# An antibody Fv against a bacterial glycogen-binding domain

The target is a bacterial protein containing an AMP-activated protein kinase glycogen-binding domain.

Target sequence: MATHNAGKKKVVFSCKANPGDEVFIAGSFNDWEPAAIPLVDEKGDGNFQKTLFLPKGRHEYKFVINGVWSLDTSCPEWTSNGMGSLNSVIDVQ

Starting Fv: VH: QVQLQQSGAELVRPGTSVKVSCKASGYDFTESEIEWIKQRPGQGLEWIGVILPIVGRTNYNEKFRVKATLTADKSSSTAYMQLSSLTSDDSAVYFCARIVEDYWGQGTLVTVSA VL: DIVMTQAAPSVPVTPGESVSISCRSSKSLLRSGGETYLFWFLQRPGQSPQVLIYRASNRYSGVPDRFSGSGSGTAFTLRISRVEAEDVGVYYCMQGSTMRITFGSGTRLEIK

The predicted pose of the binder on its target:
Amino acid sequence: MATHNAGKKKVVFSCKANPGDEVFIAGSFNDWEPAAIPLVDEKGDGNFQKTLFLPKGRHEYKFVINGVWSLDTSCPEWTSNGMGSLNSVIDVQ
Amino acid sequence: QVQLQQSGAELVRPGTSVKVSCKASGYDFTESEIEWIKQRPGQGLEWIGVILPIVGRTNYNEKFRVKATLTADKSSSTAYMQLSSLTSDDSAVYFCARIVEDYWGQGTLVTVSA
Amino acid sequence: DIVMTQAAPSVPVTPGESVSISCRSSKSLLRSGGETYLFWFLQRPGQSPQVLIYRASNRYSGVPDRFSGSGSGTAFTLRISRVEAEDVGVYYCMQGSTMRITFGSGTRLEIK
Repeated sequence: MATHNAGKKKVVFSCKANPGDEVFIAGSFNDWEPAAIPLVDEKGDGNFQKTLFLPKGRHEYKFVINGVWSLDTSCPEWTSNGMGSLNSVIDVQ
Repeated sequence: QVQLQQSGAELVRPGTSVKVSCKASGYDFTESEIEWIKQRPGQGLEWIGVILPIVGRTNYNEKFRVKATLTADKSSSTAYMQLSSLTSDDSAVYFCARIVEDYWGQGTLVTVSA
Repeated sequence: DIVMTQAAPSVPVTPGESVSISCRSSKSLLRSGGETYLFWFLQRPGQSPQVLIYRASNRYSGVPDRFSGSGSGTAFTLRISRVEAEDVGVYYCMQGSTMRITFGSGTRLEIK
């Protein structure tokens, strides 16, 4: 528990969706588990957010919106996953 | 079946612009990417850049950042590359591709001639 | 950007013999999922490039088993056993570890 966030950086993920949607983030940091990390629409206006603490380096991820995998279209970097789809990429400094 | 069909060969004058099209079919164009590659006669492959059609976002090889402009029309599933201020160094075959998935257009020959 | 180096611009080979083509990258091509995003392409005269090997060592569908890829980190090799006339062309390595793709300069295979 202690120093769990040592060497990690705060990263805020935001996803625009409909109020009432179920929104998750999955990526290299959680073995792509589709329902493990929920985003919260605190204001009920469809702006879902989640703060994660991630090690420095490159992380690949997608959103899962009502069970459907989606890119983070606000993220400027992506890469092909070699399976006919794309992953969003964040390079944590 | 996935296809990338490019527009035909272009013969153009120096100092002008040209726009090459790449029509995609057989897959979800909007959430896939289209990459553009240059190959001068007898030379290797140069990556120009990539476009993500769903939001029109691009990333360019710095060598081509001023030379090339990548766009996409989601309604026609067509990607475009415009080359500006043409010189003889721009004479090449240009490919559109989904490189990692091994889908390539047939290439478009651009010849810049005085 | 990641620089891809193919030291040999051409390699002559006698039909039926084996050849190896080398490629080096300026940085590791390992991605966060544990895969190494090194690709080998063949371009025959007048054709678009075609993939032979994806993710360092996997043959693409329809590629003969006489083609094999190996290597990790920053050093990679394409081996072609029992070279045939149809193998003539230029072989490129390419990295796909980031969205900013880069190619090696190519190695021309010539039958002597």

The site spans target strands carrying R58 to E60, W78 to S80 and L86, together with neighbouring loops. Initially, the heavy chain gathers around target W78, T73 and S80, while the light chain reaches R58, E60 and the stretch from E77 to N81. Numbering runs sequentially along each chain, without an antibody numbering scheme.

All structures are models, and every verdict on binding comes from a calculation on the modelled interface, not from measurement. Each variant is made from and compared with the working design, the best so far, which changes only where stated.

## CDR-H2 and the light-chain loops around target W78

The first variant combines heavy-chain V to S at position 50 and R to K at 57 with light-chain R to Q at 31 and Y to K at 37. It is a far poorer predicted binder, with no reliable placement on the target. Heavy-chain V50 and R57 originally rest against target W78, while light-chain R31 pairs with target E60 and Y37 hydrogen-bonds to the target N81 backbone. With so much disturbed, no single mutation can be blamed.

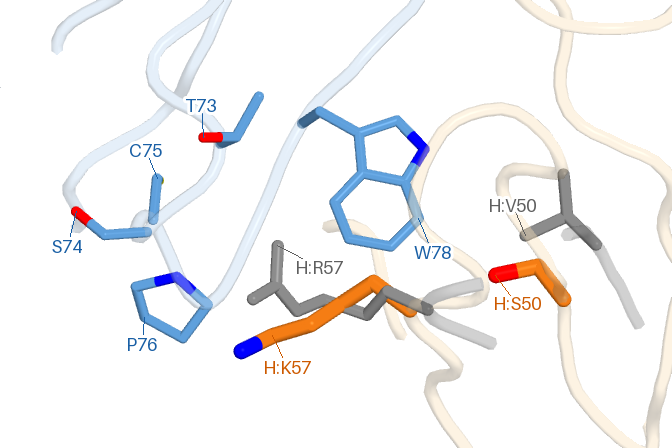
Heavy-chain R57K and V50S near target T73, C75 and W78, with old side chains gray, new ones orange and target residues blue. These views use one predicted model apiece and draw its polar contacts as dashes; the description keeps to bonds found in a majority of the models.

In CDR-L3, light-chain S to W at position 97 and M to L at 99 are expected to hurt greatly. S97 only grazes target R58, whereas M99 lies against target E77 and W78. The pair adds bulk and branching, but the model is too uncertain to reveal what either does.

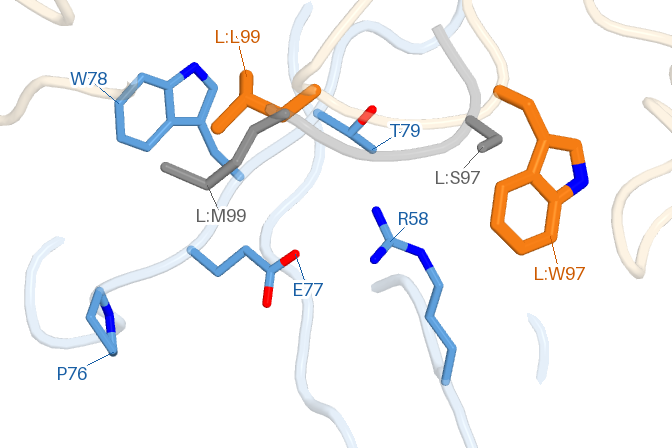
Light-chain M99L and S97W beside target R58, E77 and W78.

Heavy-chain I to W at position 51, L to Y at 52 and I to L at 54 come with light-chain Y to F at 37. The variant is expected to be a much weaker binder and has no dependable pose. Heavy-chain L52 had covered target L71 and W78, and I54 target T73, so crowding in CDR-H2 is plausible. Light-chain F37 also lacks the hydroxyl available for bonding to target N81.

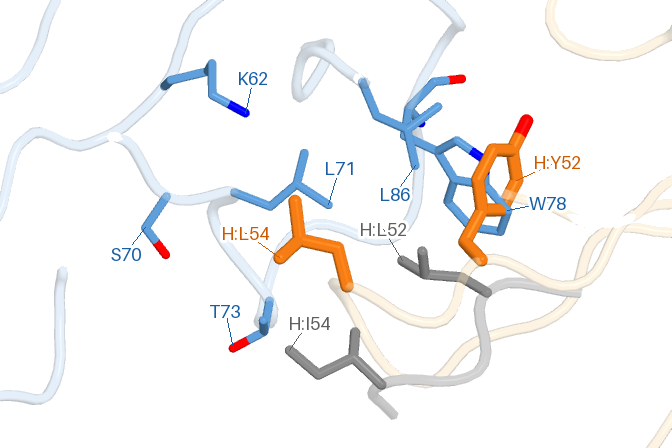
Heavy-chain L52Y and I54L, laid onto the earlier design's pose, near target L71, T73 and W78.

Pairing heavy-chain R to K at position 57 with light-chain Y to Q at 37 is predicted to weaken binding sharply. Arginine's broad guanidinium group can donate hydrogen bonds in several directions, and here it reaches the backbone of target T73 and C75. Lysine may be unable to copy this, although the pose is unresolved and the light-chain mutation could also contribute.

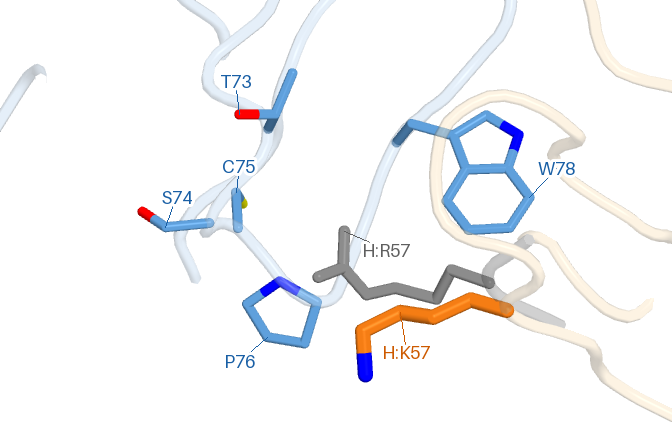
Heavy-chain R57K beside target T73, C75, P76 and W78.

Heavy-chain V to I at position 55 plus light-chain T to S at 98 gives a poorer predicted binder. The original residues touch target T73 and R58, respectively. One side chain gains a carbon and the other loses one, and without a trustworthy pose the decline remains unexplained.

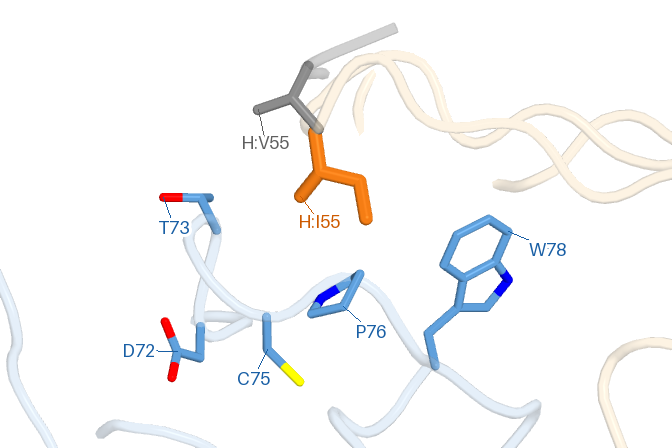
Heavy-chain V55I near target T73 and C75.

Heavy-chain I to L at position 54 and light-chain M to Q at 99 are predicted to be strongly deleterious, again leaving the complex uncertain. Glutamine puts a polar amide where methionine met the ring of target W78, which may be unfavourable. The reshaped heavy-chain side chain beside target T73 is an equally open explanation.

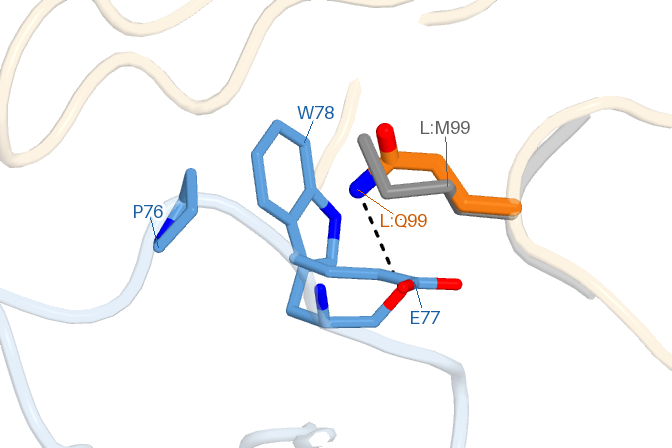
Light-chain M99Q next to target P76, E77 and W78.

## CDR-L1 and the target's R58 to E60 strand

Heavy-chain I to V at position 51 accompanies light-chain R to L at 31, S to D at 32 and G to R at 96. This is a much poorer predicted binder, without a credible pose. Leucine cannot reproduce the salt bridge from light-chain R31 to target E60, and the new aspartate adds negative charge nearby. The other two positions originally make only glancing contact.

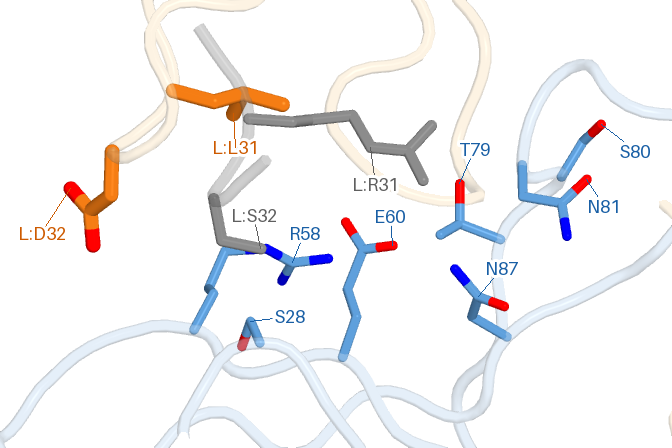
Light-chain R31L and S32D, laid onto the earlier design's pose, near target R58, E60 and T79.

Heavy-chain E to D at position 33 joins light-chain R to Y at 31, Y to R at 37 and S to W at 97. The set is predicted to strengthen binding and becomes the working design. Light-chain R37 gives up the target N81 contact and takes over R31's salt bridge to target E60 and hydrogen bond to T79. Light-chain Y31 and W97 both lie against and hydrogen-bond to target R58, W97 through its backbone, while light-chain S32 gains bonds to the target K56 and R58 backbone.

Heavy-chain D33 keeps its bond to target W78 and now packs there too. These gains apparently outweigh lost packing by heavy-chain I54 and light-chain T98, and the approach of light-chain E35 to the like-charged target E60. Aromatic rings suit arginine's flat, cationic end, but the credit belongs to the whole set.

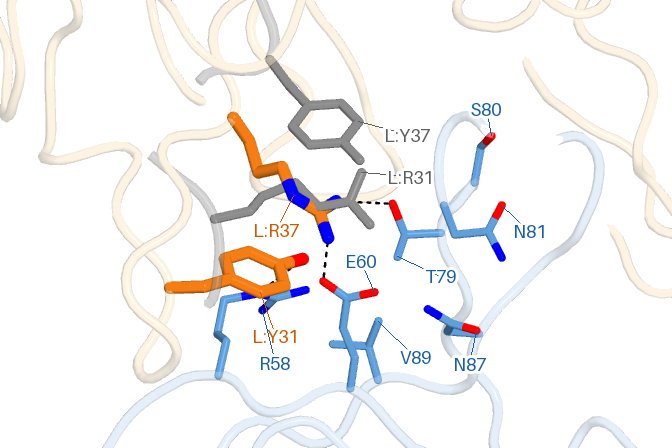
Light-chain R31Y and Y37R facing target R58, E60 and T79.

Heavy-chain D to S at position 33 with light-chain W to Y at 97 is predicted to be neutral. Serine still hydrogen-bonds to target W78, though it loses L86, and tyrosine preserves the contacts with target R58. Light-chain S32 and R37 shed hydrogen bonds without evident net cost. Heavy-chain position 33 seems to need polarity more than charge.

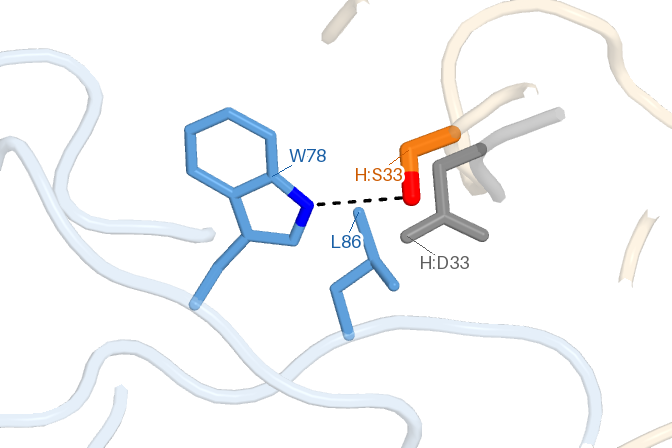
Heavy-chain D33S beside target W78 and L86.

## CDR-H3 and the adjoining loops

Heavy-chain E to R at position 101 and light-chain M to Y at 99 are expected to hurt severely, and no convincing complex emerges. The first replaces a hydrogen-bond acceptor for target S80 with a long, positive donor. The second introduces a rigid ring beside target W78. Either could be responsible.

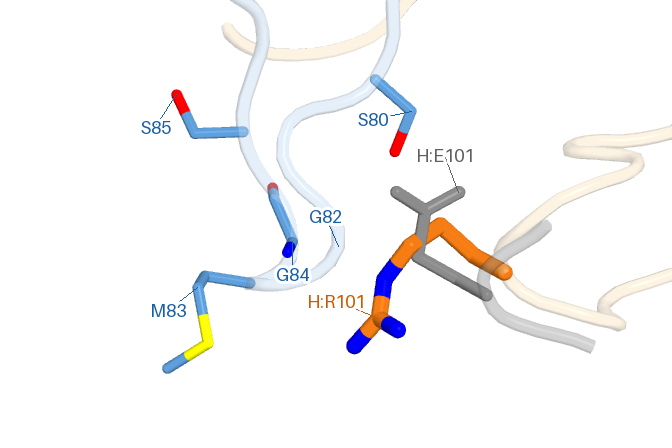
Heavy-chain E101R near target S80 and G84.

With heavy-chain E to D at position 101 and light-chain W to F at 97, predicted binding is essentially unchanged. The shorter acid still reaches target S80, and phenylalanine still covers target R58. Heavy-chain I54 regains target T73 as light-chain S32 loses backbone bonds. Keeping the chemical class appears sufficient at both mutated positions.

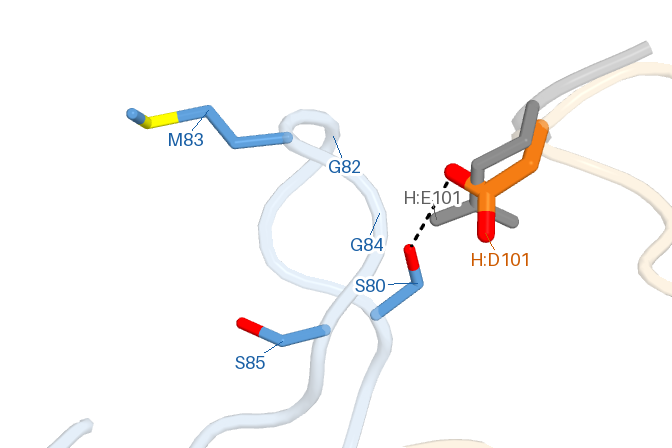
Heavy-chain E101D near target S80 and G84.

Two heavy-chain mutations, S to G at position 32 and V to I at 55, yield a better predicted binder, which becomes the working design. Position 32 still only brushes target L86, and position 55 still rests on target T73. Light-chain R37 gains packing against target T79, but the contacts explain little. The earlier decline with I55 evidently depended on its partner mutation or background.

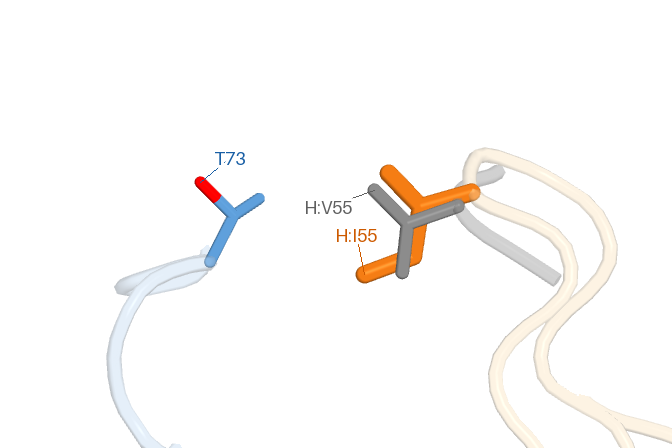
Heavy-chain V55I against target T73.

Heavy-chain R to K at position 57 and V to T at 100, with light-chain G to V at 96 and T to P at 98, are predicted to weaken binding greatly. Heavy-chain K57 keeps the packing on target P76 and W78 but loses the backbone bonds to T73 and C75. Light-chain P98 trades a hydrogen bond to target E77 for packing on T79 and V89, V96 makes no steady contact, and Y31 and S32 lose bonds to target R58. A new bond from heavy-chain T100 to target S80 apparently cannot compensate.

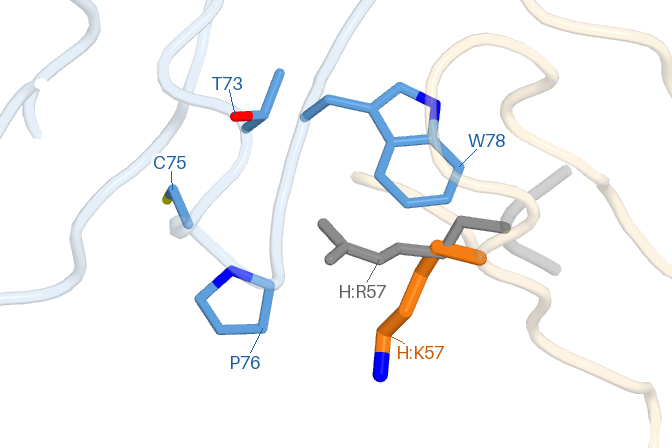
Heavy-chain K57 in place of R57, near target T73, C75, P76 and W78.

## CDR-L3 and the interface rim

Light-chain G to D at position 96 and I to K at 101 are predicted to be beneficial, and both enter the working design. Position 96 remains marginal to target T79, and position 101 has no stable target contact. Light-chain R55 gains a hydrogen bond to the target S80 backbone, while some packing on target W78, T79 and S80 disappears. The effect may be indirect, perhaps through loop positioning.

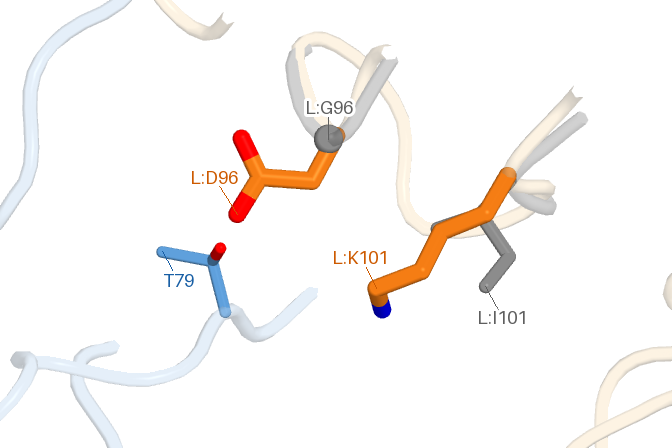
Light-chain G96D and I101K, shown with target T79.

Heavy-chain G to D at position 32 and L to Y at 52 are combined with light-chain Y to F at 31 and S to Q at 32. The result is expected to be a weaker binder. Heavy-chain D32 only skims the target, while Y52 adds packing on target L86 and light-chain Q32 on P55 and G57. However, light-chain F31 loses the hydrogen bond to target R58, light-chain R55 loses target S80, and heavy-chain R57 leaves target P76. Extra packing seems not to repay these losses.

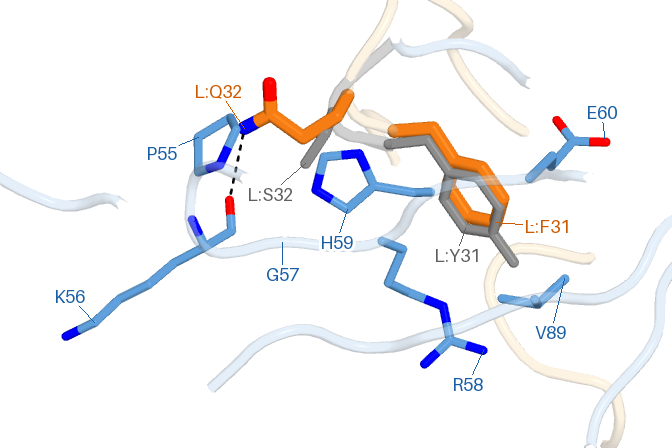
Light-chain S32Q and Y31F along target P55 to E60 and V89.

Light-chain G to N at position 33 and M to L at 99 are expected neither to help nor to hurt. Position 33 stays peripheral. Leucine maintains packing on target W78 and bonds to E77 through its backbone. Both L99 and W97 are thus tolerated here, although they fared badly together in the starting design.

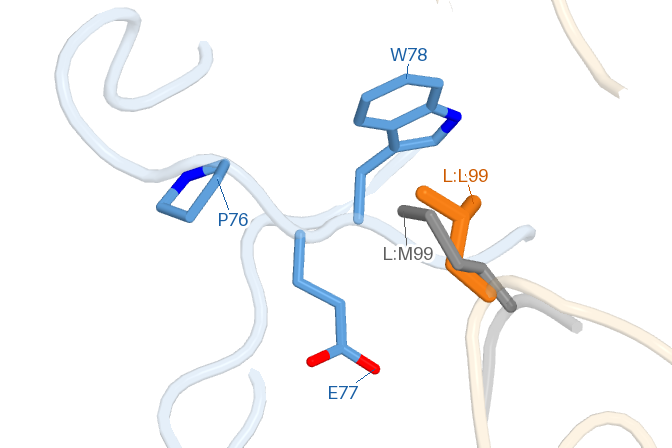
Light-chain M99L beside target E77 and W78.

Heavy-chain D to I at position 33, V to I at 50 and R to T at 98, plus light-chain W to R at 97, make a far poorer predicted binder whose pose is unresolved. The heavy-chain mutations remove side chains that bond to target W78 and the G84 backbone, and add bulk beside W78. Light-chain R97 would set a positive charge against target R58, suggesting repulsion.

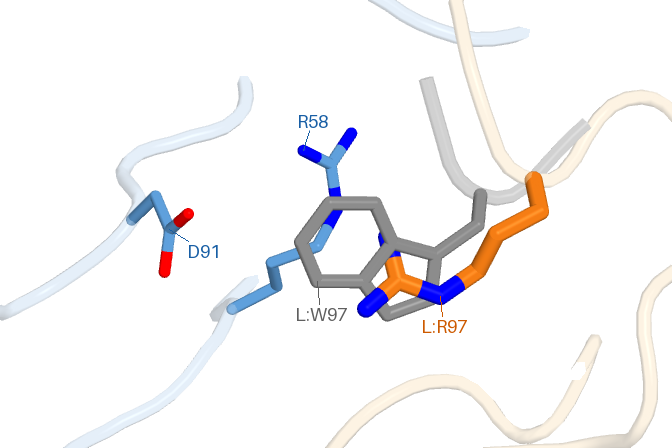
Light-chain W97R near target R58 and D91.

Heavy-chain E to Y at position 31 with light-chain R to W at 37 is predicted to be highly deleterious, and the Fv cannot be placed with confidence. Heavy-chain E31 merely skirts target G84 to L86, whereas light-chain R37 supplies the salt bridge to target E60. Losing that bridge is the likelier cause, though it is not isolated.

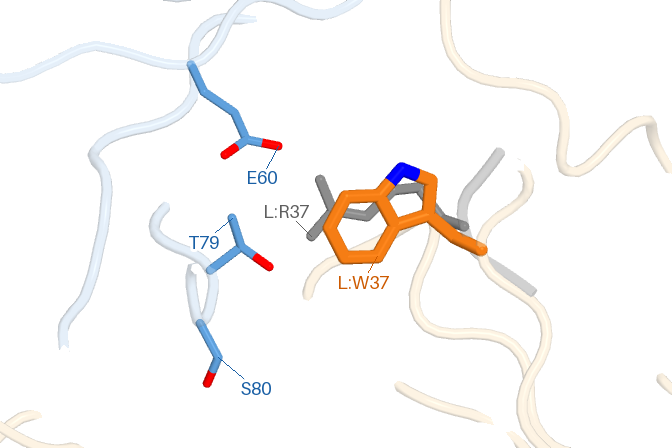
Light-chain R37W near target E60, T79 and S80.

## What the target asks of a binder

The best design carries heavy-chain G32, D33 and I55 and light-chain Y31, R37, D96, W97 and K101. It is a far better predicted binder than the start, with a confidently modelled interface.

Final Fv: VH: QVQLQQSGAELVRPGTSVKVSCKASGYDFTEGDIEWIKQRPGQGLEWIGVILPIIGRTNYNEKFRVKATLTADKSSSTAYMQLSSLTSDDSAVYFCARIVEDYWGQGTLVTVSA VL: DIVMTQAAPSVPVTPGESVSISCRSSKSLLYSGGETRLFWFLQRPGQSPQVLIYRASNRYSGVPDRFSGSGSGTAFTLRISRVEAEDVGVYYCMQDWTMRKTFGSGTRLEIK

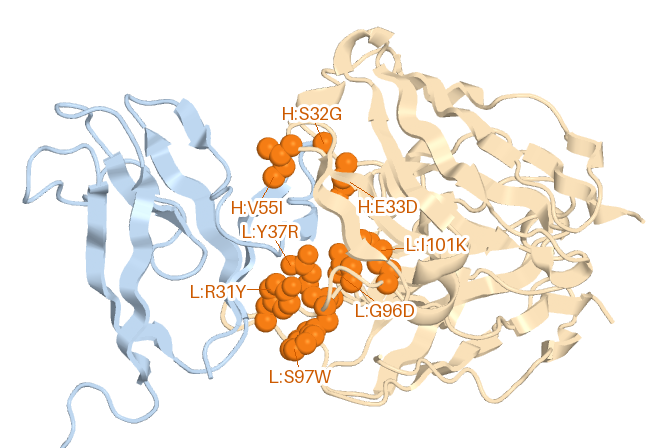
The final complex, with the target pale blue, the binder pale orange and side chains that differ from the start as orange spheres.

The predictions favour surrounding target W78 with aliphatic side chains at heavy-chain 50 and 52 and light-chain 99, plus a small hydrogen-bonding residue at heavy-chain 33. They favour arginine at heavy-chain 57 for the target T73 and C75 backbone, and an acid at heavy-chain 101 for target S80. Heavy-chain R98 and light-chain R55 add bonds to the target backbone.

Target R58 is best served by tyrosine at light-chain 31 and an aromatic ring at light-chain 97, with light-chain S32 bonding to the adjacent backbone. Target E60 calls for a positive partner, supplied by light-chain R37.

The models discourage lysine at heavy-chain 57, tyrosine at heavy-chain 52, leucine at heavy-chain 54, positive charge at heavy-chain 101 or light-chain 97, and leaving target E60 unpaired. Because every variant carries several mutations, these preferences remain inferences from combinations.